# Designing a minibinder against NEDD8

Target, ubiquitin-like protein NEDD8: MACLVQGRCLFLQTLTGKEIEIDIEPTDKVERIKERVEEKEGIPPQQQRLIYSGKQMNDEKTAADYKIQGGSVLHLVLALRGGGLR

Starting binder: SMAKVVAFARRMKRIFDKIGLKKIEENPDIQRELGNALIDFVEENKVAAQEAAYVMYDNGMSEENVLYLLWLYMKIRQEREREEAALFQ

Backbone model:
Amino acid sequence: MACLVQGRCLFLQTLTGKEIEIDIEPTDKVERIKERVEEKEGIPPQQQRLIYSGKQMNDEKTAADYKIQGGSVLHLVLALRGGGLR
Amino acid sequence: SMAKVVAFARRMKRIFDKIGLKKIEENPDIQRELGNALIDFVEENKVAAQEAAYVMYDNGMSEENVLYLLWLYMKIRQEREREEAALFQ
Repeated sequence: MACLVQGRCLFLQTLTGKEIEIDIEPTDKVERIKERVEEKEGIPPQQQRLIYSGKQMNDEKTAADYKIQGGSVLHLVLALRGGGLR
Repeated sequence: SMAKVVAFARRMKRIFDKIGLKKIEENPDIQRELGNALIDFVEENKVAAQEAAYVMYDNGMSEENVLYLLWLYMKIRQEREREEAALFQ
């Protein structure tokens, strides 16, 4: 909770309302952000869909490319590919 | 029931197909209606939003449109929670 002293924090919101804090650098690619989410939540990056301002984020772009700043909120949902699990 | 989930999914697909994502993105009133529709459906039918999303995708709604609707769900749910908290201060 107090890990914010030195870094830029992202907040990720999930479908269940859980909030996850991630430290990032502007040069971090979205794929790196997904790796940090895996470290905290155990969700493989391939299963993650990160959404910023209603748009799915591209793994190869950086936080700076999306103009993400400290305190920005991303939304996390699970992948639907493969016909979905039931 | 699964029949209600499928009916909802087909309704959402029809709306997105008819209006188009770009026009929905430009119209906040439509965004609020759609977000509220999923919120209300989840509450009334005790179905997880992720399950509804799977059914929407399985019934032909594009991933892009499903993800946008889920984003509206989360955003508007959060807005309603903040509004409720402000009323009880």

All structures and outcomes here are computed predictions, plausible but not verified by measurement.

## Helix 5 against the target's sheet

Q: What does p.Leu67Met do to the starting binder?

A: Predicted binding is about the same, so the starting binder remains the parent sequence, which changes only when a trial improves on it. Leu67 rests against target Arg49, Ile51 and Gln56. The longer methionine also reaches target Val77 and Leu80, without evident benefit.

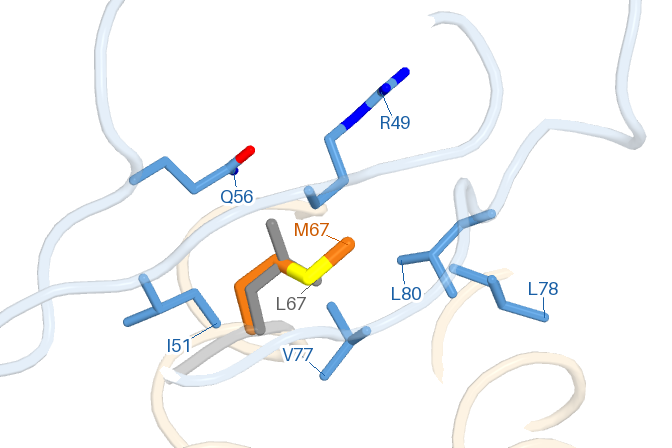
Edit p.Leu67Met near target Arg49, Ile51 and Gln56, with the old side chain gray, the new one orange and target residues blue. Here and below, any dashes link polar atoms that lie close in one sampled model; the text goes by what most predictions agree on, which may be fewer bonds.

Q: How does p.Met74Trp fare?

A: It is computed to be strongly unfavorable. Tryptophan keeps methionine's contacts with target Thr14, Leu15 and His75, adding Val77 and a hydrogen bond to the Thr14 backbone. However, binder Arg77 loses its hydrogen bond to the target's Leu15 backbone, and binder Leu67 leaves target Arg49. The rigid ring probably displaces its neighbors.

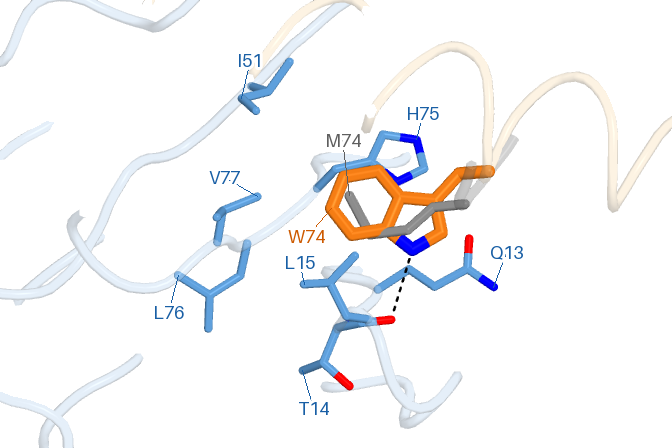
Edit p.Met74Trp beside target Thr14, Leu15 and His75.

Q: What follows from the charge reversal p.Glu63Lys?

A: Predicted binding is much weaker. Binder Glu63 forms a salt bridge with target Arg49 and touches Leu80. Lysine loses both interactions and brings a positive charge near that arginine, suggesting repulsion. Binder Leu70 also loses contact with target Leu15.

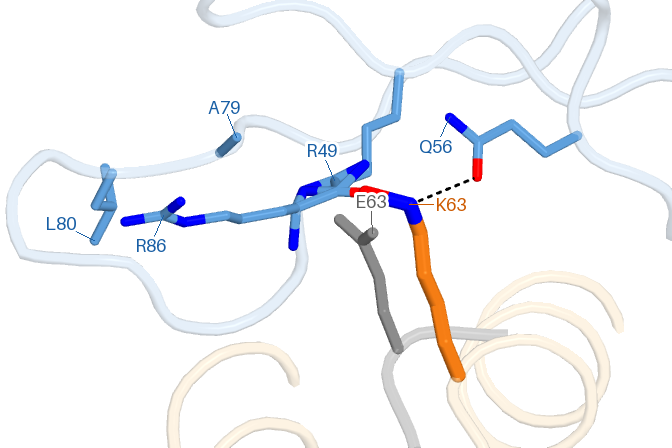
Edit p.Glu63Lys with target Arg49 and Leu80.

## Helix 4 and the target's tail

Q: What is the effect of p.Ala53Met?

A: This variant is expected to be a weaker binder. Alanine only grazes target Leu80, whereas methionine presses against Val77 and Leu80. Binder Val66 loses its own contact with that leucine, so the added bulk may disturb existing packing.

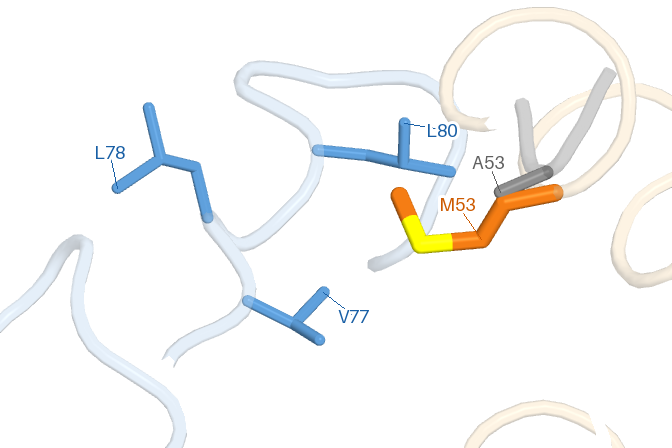
Edit p.Ala53Met near target Val77 and Leu80.

Q: What happens with p.Gln50Tyr + p.Tyr57Phe?

A: The pair is computed to be highly unfavorable. In the parent sequence, Gln50 touches target Leu15 and Leu78, while Tyr57 touches target Leu80 and Arg81. The variant cannot be placed reliably on the target, so its contacts offer no explanation.

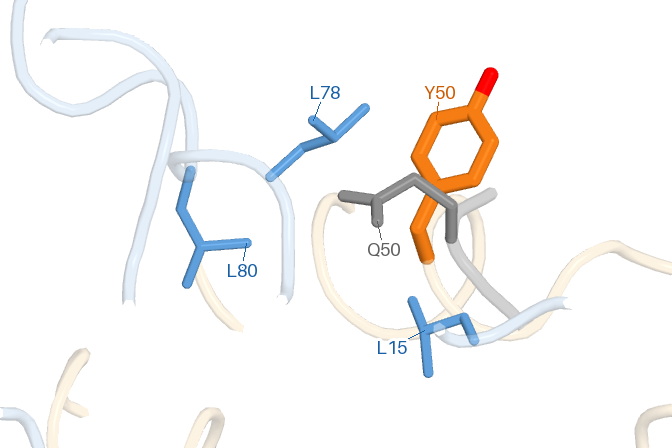
Edit p.Gln50Tyr with target Leu15, Leu78 and Leu80.

Q: And p.Tyr57Phe alone?

A: Predicted binding is essentially unchanged. Phenylalanine keeps the contacts with target Leu80 and Arg81, so the hydroxyl seems dispensable. This points to binder Tyr50, alone or in combination, as the previous trial's problem.

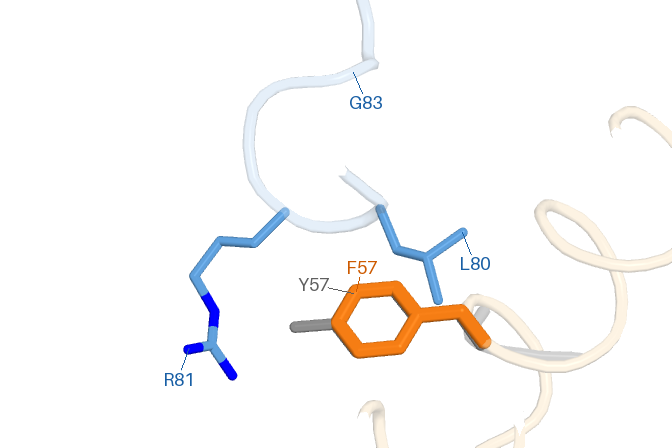
Edit p.Tyr57Phe beside target Leu80 and Arg81.

Q: How does p.Gln50Leu + p.Ala53Val compare with the parent sequence?

A: It is expected to be a far weaker binder. Both edits add hydrophobic character near target Leu15, Leu78 and Leu80, but no dependable bound arrangement emerges, and this trial cannot separate their effects.

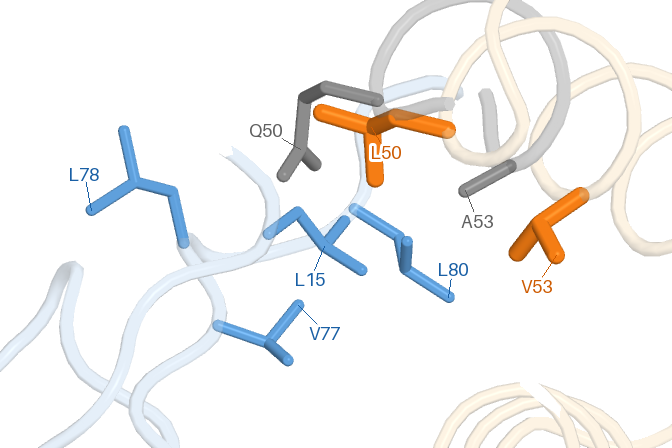
Edits p.Gln50Leu + p.Ala53Val near target Leu15, Leu78 and Leu80.

Q: What does p.Tyr54Asn do?

A: Predicted binding is stronger, and this variant becomes the parent sequence. Tyrosine lies against target Leu80; asparagine instead touches Arg81 and hydrogen-bonds to its backbone. Binder Asp58 also gains contact with target Gly82 and a hydrogen bond to the Gly83 backbone. A smaller polar side chain may suit the tail's exposed backbone.

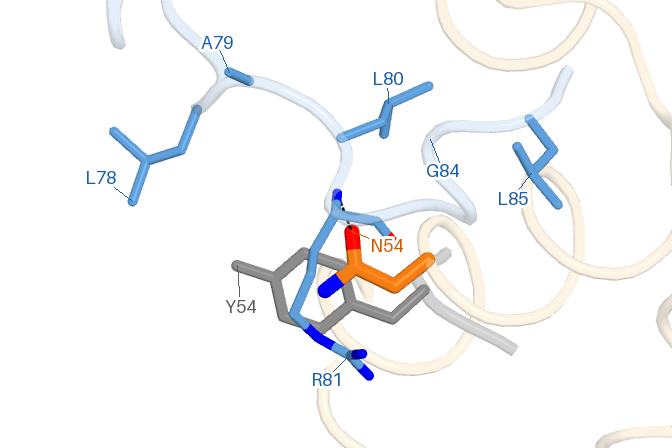
Edit p.Tyr54Asn with target Leu80 and Arg81.

## Aromatic and charged contacts along helix 5

Q: What comes of p.Trp71Asn?

A: The edit is computed to be strongly unfavorable. Tryptophan spans target Ile51, Ser53, Gly54 and His75. Asparagine retains only the Ile51 contact and a hydrogen bond to His75, while binder Met74 loses target Thr14 and Val77. One polar bond apparently cannot replace a broad ring.

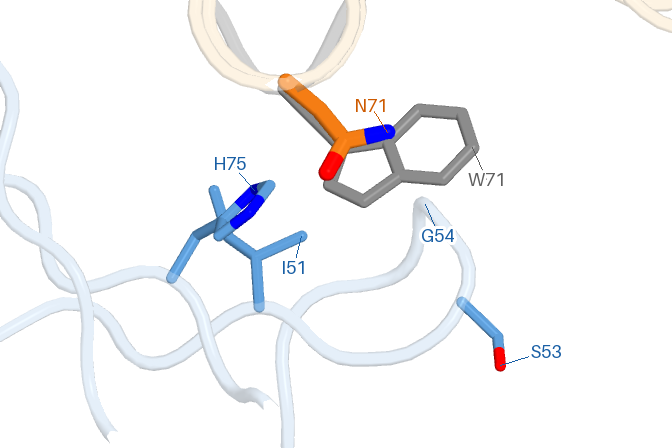
Edit p.Trp71Asn beside target Ile51, Ser53, Gly54 and His75.

Q: How does p.Glu63Met + p.Gln78Val fare?

A: A weaker binder is expected. Methionine still touches target Leu80 but gives up the Arg49 salt bridge, and binder Ala49 loses target Leu15. Binder position 78 only brushes target Gln13 either way. The missing charge is the likely cause, though neither edit is isolated.

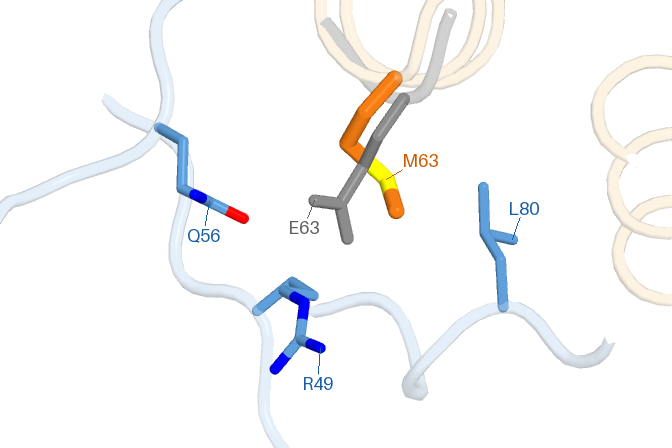
Edit p.Glu63Met near target Arg49 and Leu80.

Q: What is the effect of p.Tyr73Phe + p.Gln78Lys?

A: The pair is computed to be favorable, and both edits enter the parent sequence. Phenylalanine keeps tyrosine's contact with target Leu15. Where glutamine scarcely reaches target Gln13, lysine forms a salt bridge with target Glu19. That bridge is a plausible contributor, but the gain belongs to the pair.

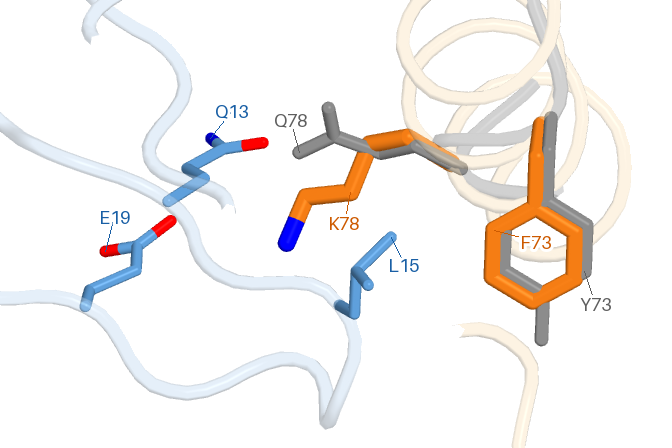
Edits p.Tyr73Phe + p.Gln78Lys with target Gln13, Leu15 and Glu19.

## The hydrophobic patch and its rim

Q: What does p.Gln50Leu do by itself?

A: Predicted binding is weaker. In the current parent sequence, Gln50 touches target Leu15 and Leu78 and hydrogen-bonds to the Leu78 backbone. Leucine's side chain cannot make that bond and keeps only the Leu15 contact, which binder Ala49 loses.

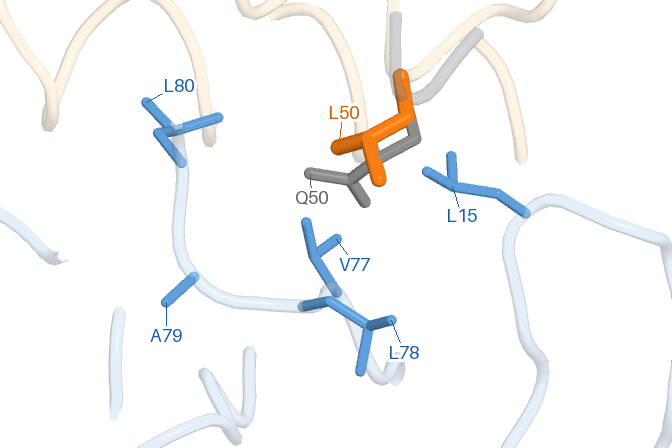
Edit p.Gln50Leu beside target Leu15 and Leu78.

Q: What happens with p.Glu33Gln + p.Trp71Tyr?

A: Together they are computed to be neutral. Binder position 33, on helix 3, has no consistent target contact in either form. Tyrosine covers target Ile51, Ser53, Gly54 and His75 as tryptophan does, suggesting that either aromatic ring serves.

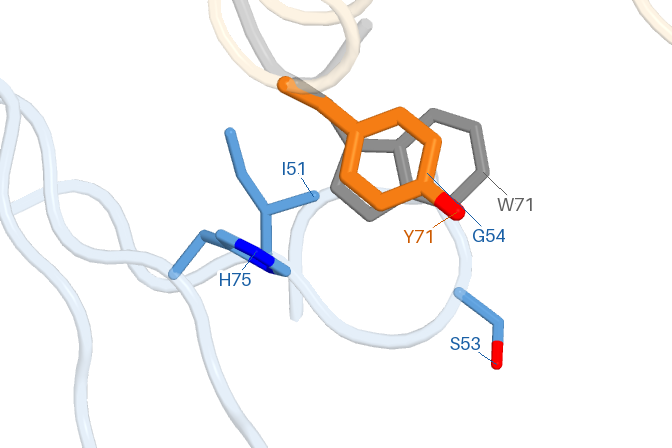
Edit p.Trp71Tyr near target Ile51, Ser53, Gly54 and His75.

## The tail contacts and the binder's outer surface

Q: How does p.Asn54Gln + p.Asp58Tyr compare?

A: Predicted binding stays about level. Glutamine trades asparagine's hold on target Arg81 for contact with Leu80. Binder Asp58 has no stable partner in this model of the parent sequence, whereas tyrosine touches target Gly82 and hydrogen-bonds to its backbone. Binder Gln50 gains a bond to the target's Ala79 backbone, so gains may offset losses.

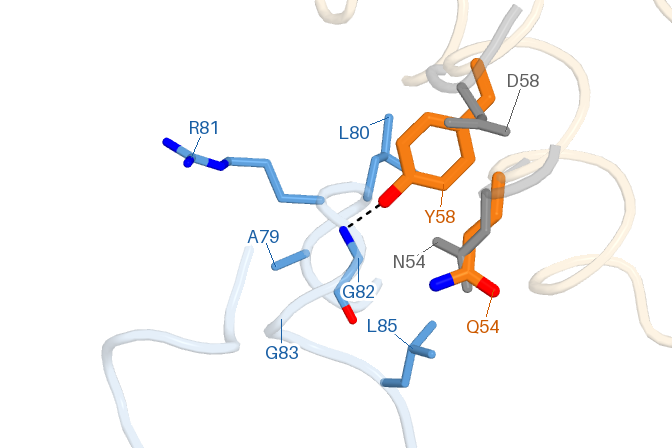
Edits p.Asn54Gln + p.Asp58Tyr with target Leu80, Arg81 and Gly82.

Q: What follows from p.Lys23Ala on helix 2?

A: An equivalent binder is expected. Neither side chain makes lasting contact with the target, which fits the lack of effect.

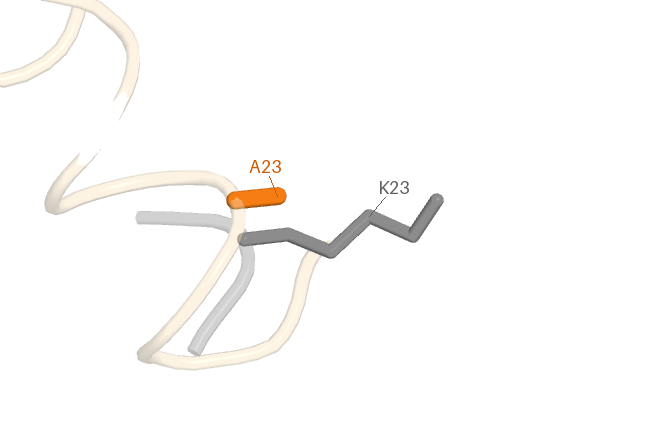
Edit p.Lys23Ala, with no target residue near enough to draw.

Q: What does p.Ala53Gly do?

A: It is expected to make a stronger binder and joins the parent sequence. Glycine, like alanine, only skims target Leu80, but binder Leu67 gains contact with target Val77. Removing the methyl group may let the surfaces settle closer, though the local contacts do not explain the gain.

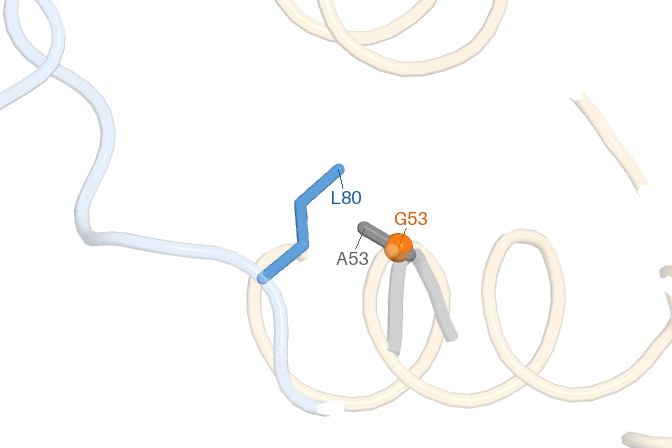
Edit p.Ala53Gly beside target Leu80.

Q: How does p.Gln50Phe fare?

A: It is computed to be unfavorable. The ring touches target Leu15 and everything from Val77 to Leu80, but forfeits glutamine's hydrogen bond to the Leu78 backbone. Binder Asp58 swaps its bond to target Gly83 for an Arg81 salt bridge, while binder Ala49 and Glu63 lose target Leu15 and Leu80, respectively. Wider packing apparently fails to repay these losses.

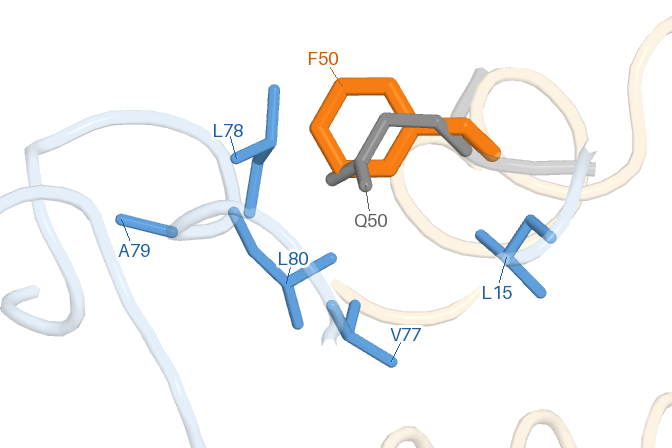
Edit p.Gln50Phe near target Leu15, Val77, Leu78 and Leu80.

Q: What is the effect of p.Asp58Tyr alone?

A: Predicted binding hardly changes, and the parent sequence stands. Tyrosine keeps aspartate's contact with target Gly82 but lacks its hydrogen bond to the Gly83 backbone, suggesting that this bond is dispensable.

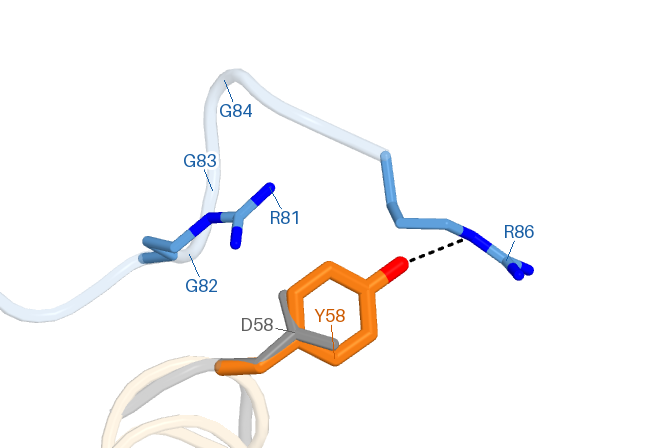
Edit p.Asp58Tyr with target Gly82 and Gly83.

## The whole interface

The best design carries p.Ala53Gly + p.Tyr54Asn + p.Tyr73Phe + p.Gln78Lys, and its predicted binding is much stronger than that of the starting binder.

Final binder: SMAKVVAFARRMKRIFDKIGLKKIEENPDIQRELGNALIDFVEENKVAAQEAGNVMYDNGMSEENVLYLLWLFMKIRKEREREEAALFQ

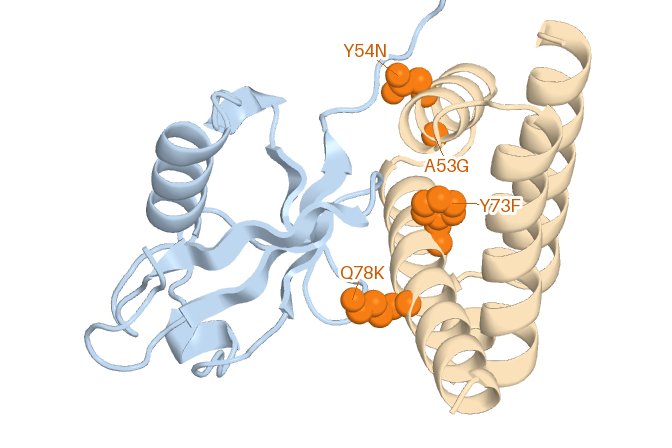
The final complex, with the target pale blue, the binder pale orange and side chains that differ from the start as orange spheres.

On binder helix 5, the predictions favor a hydrophobic face bordered by complementary charges. Position 71 suits a broad aromatic ring over target Ile51 and His75, position 67 accepts leucine or methionine, and position 74 prefers methionine to tryptophan. Binder Glu63 pairs with target Arg49. Binder Phe73 and Lys78, tested only together, meet target Leu15 and Glu19.

On helix 4, the predictions favor polar side chains that reach the target's backbone, Gln50 and Asn54, with glycine at position 53. Binder position 57 accepts tyrosine or phenylalanine, and 58 aspartate or tyrosine. The changes to avoid in the binder are hydrophobic replacements at 50, added bulk at 53 or 74, a small polar residue at 71, and loss or reversal of the negative charge at 63.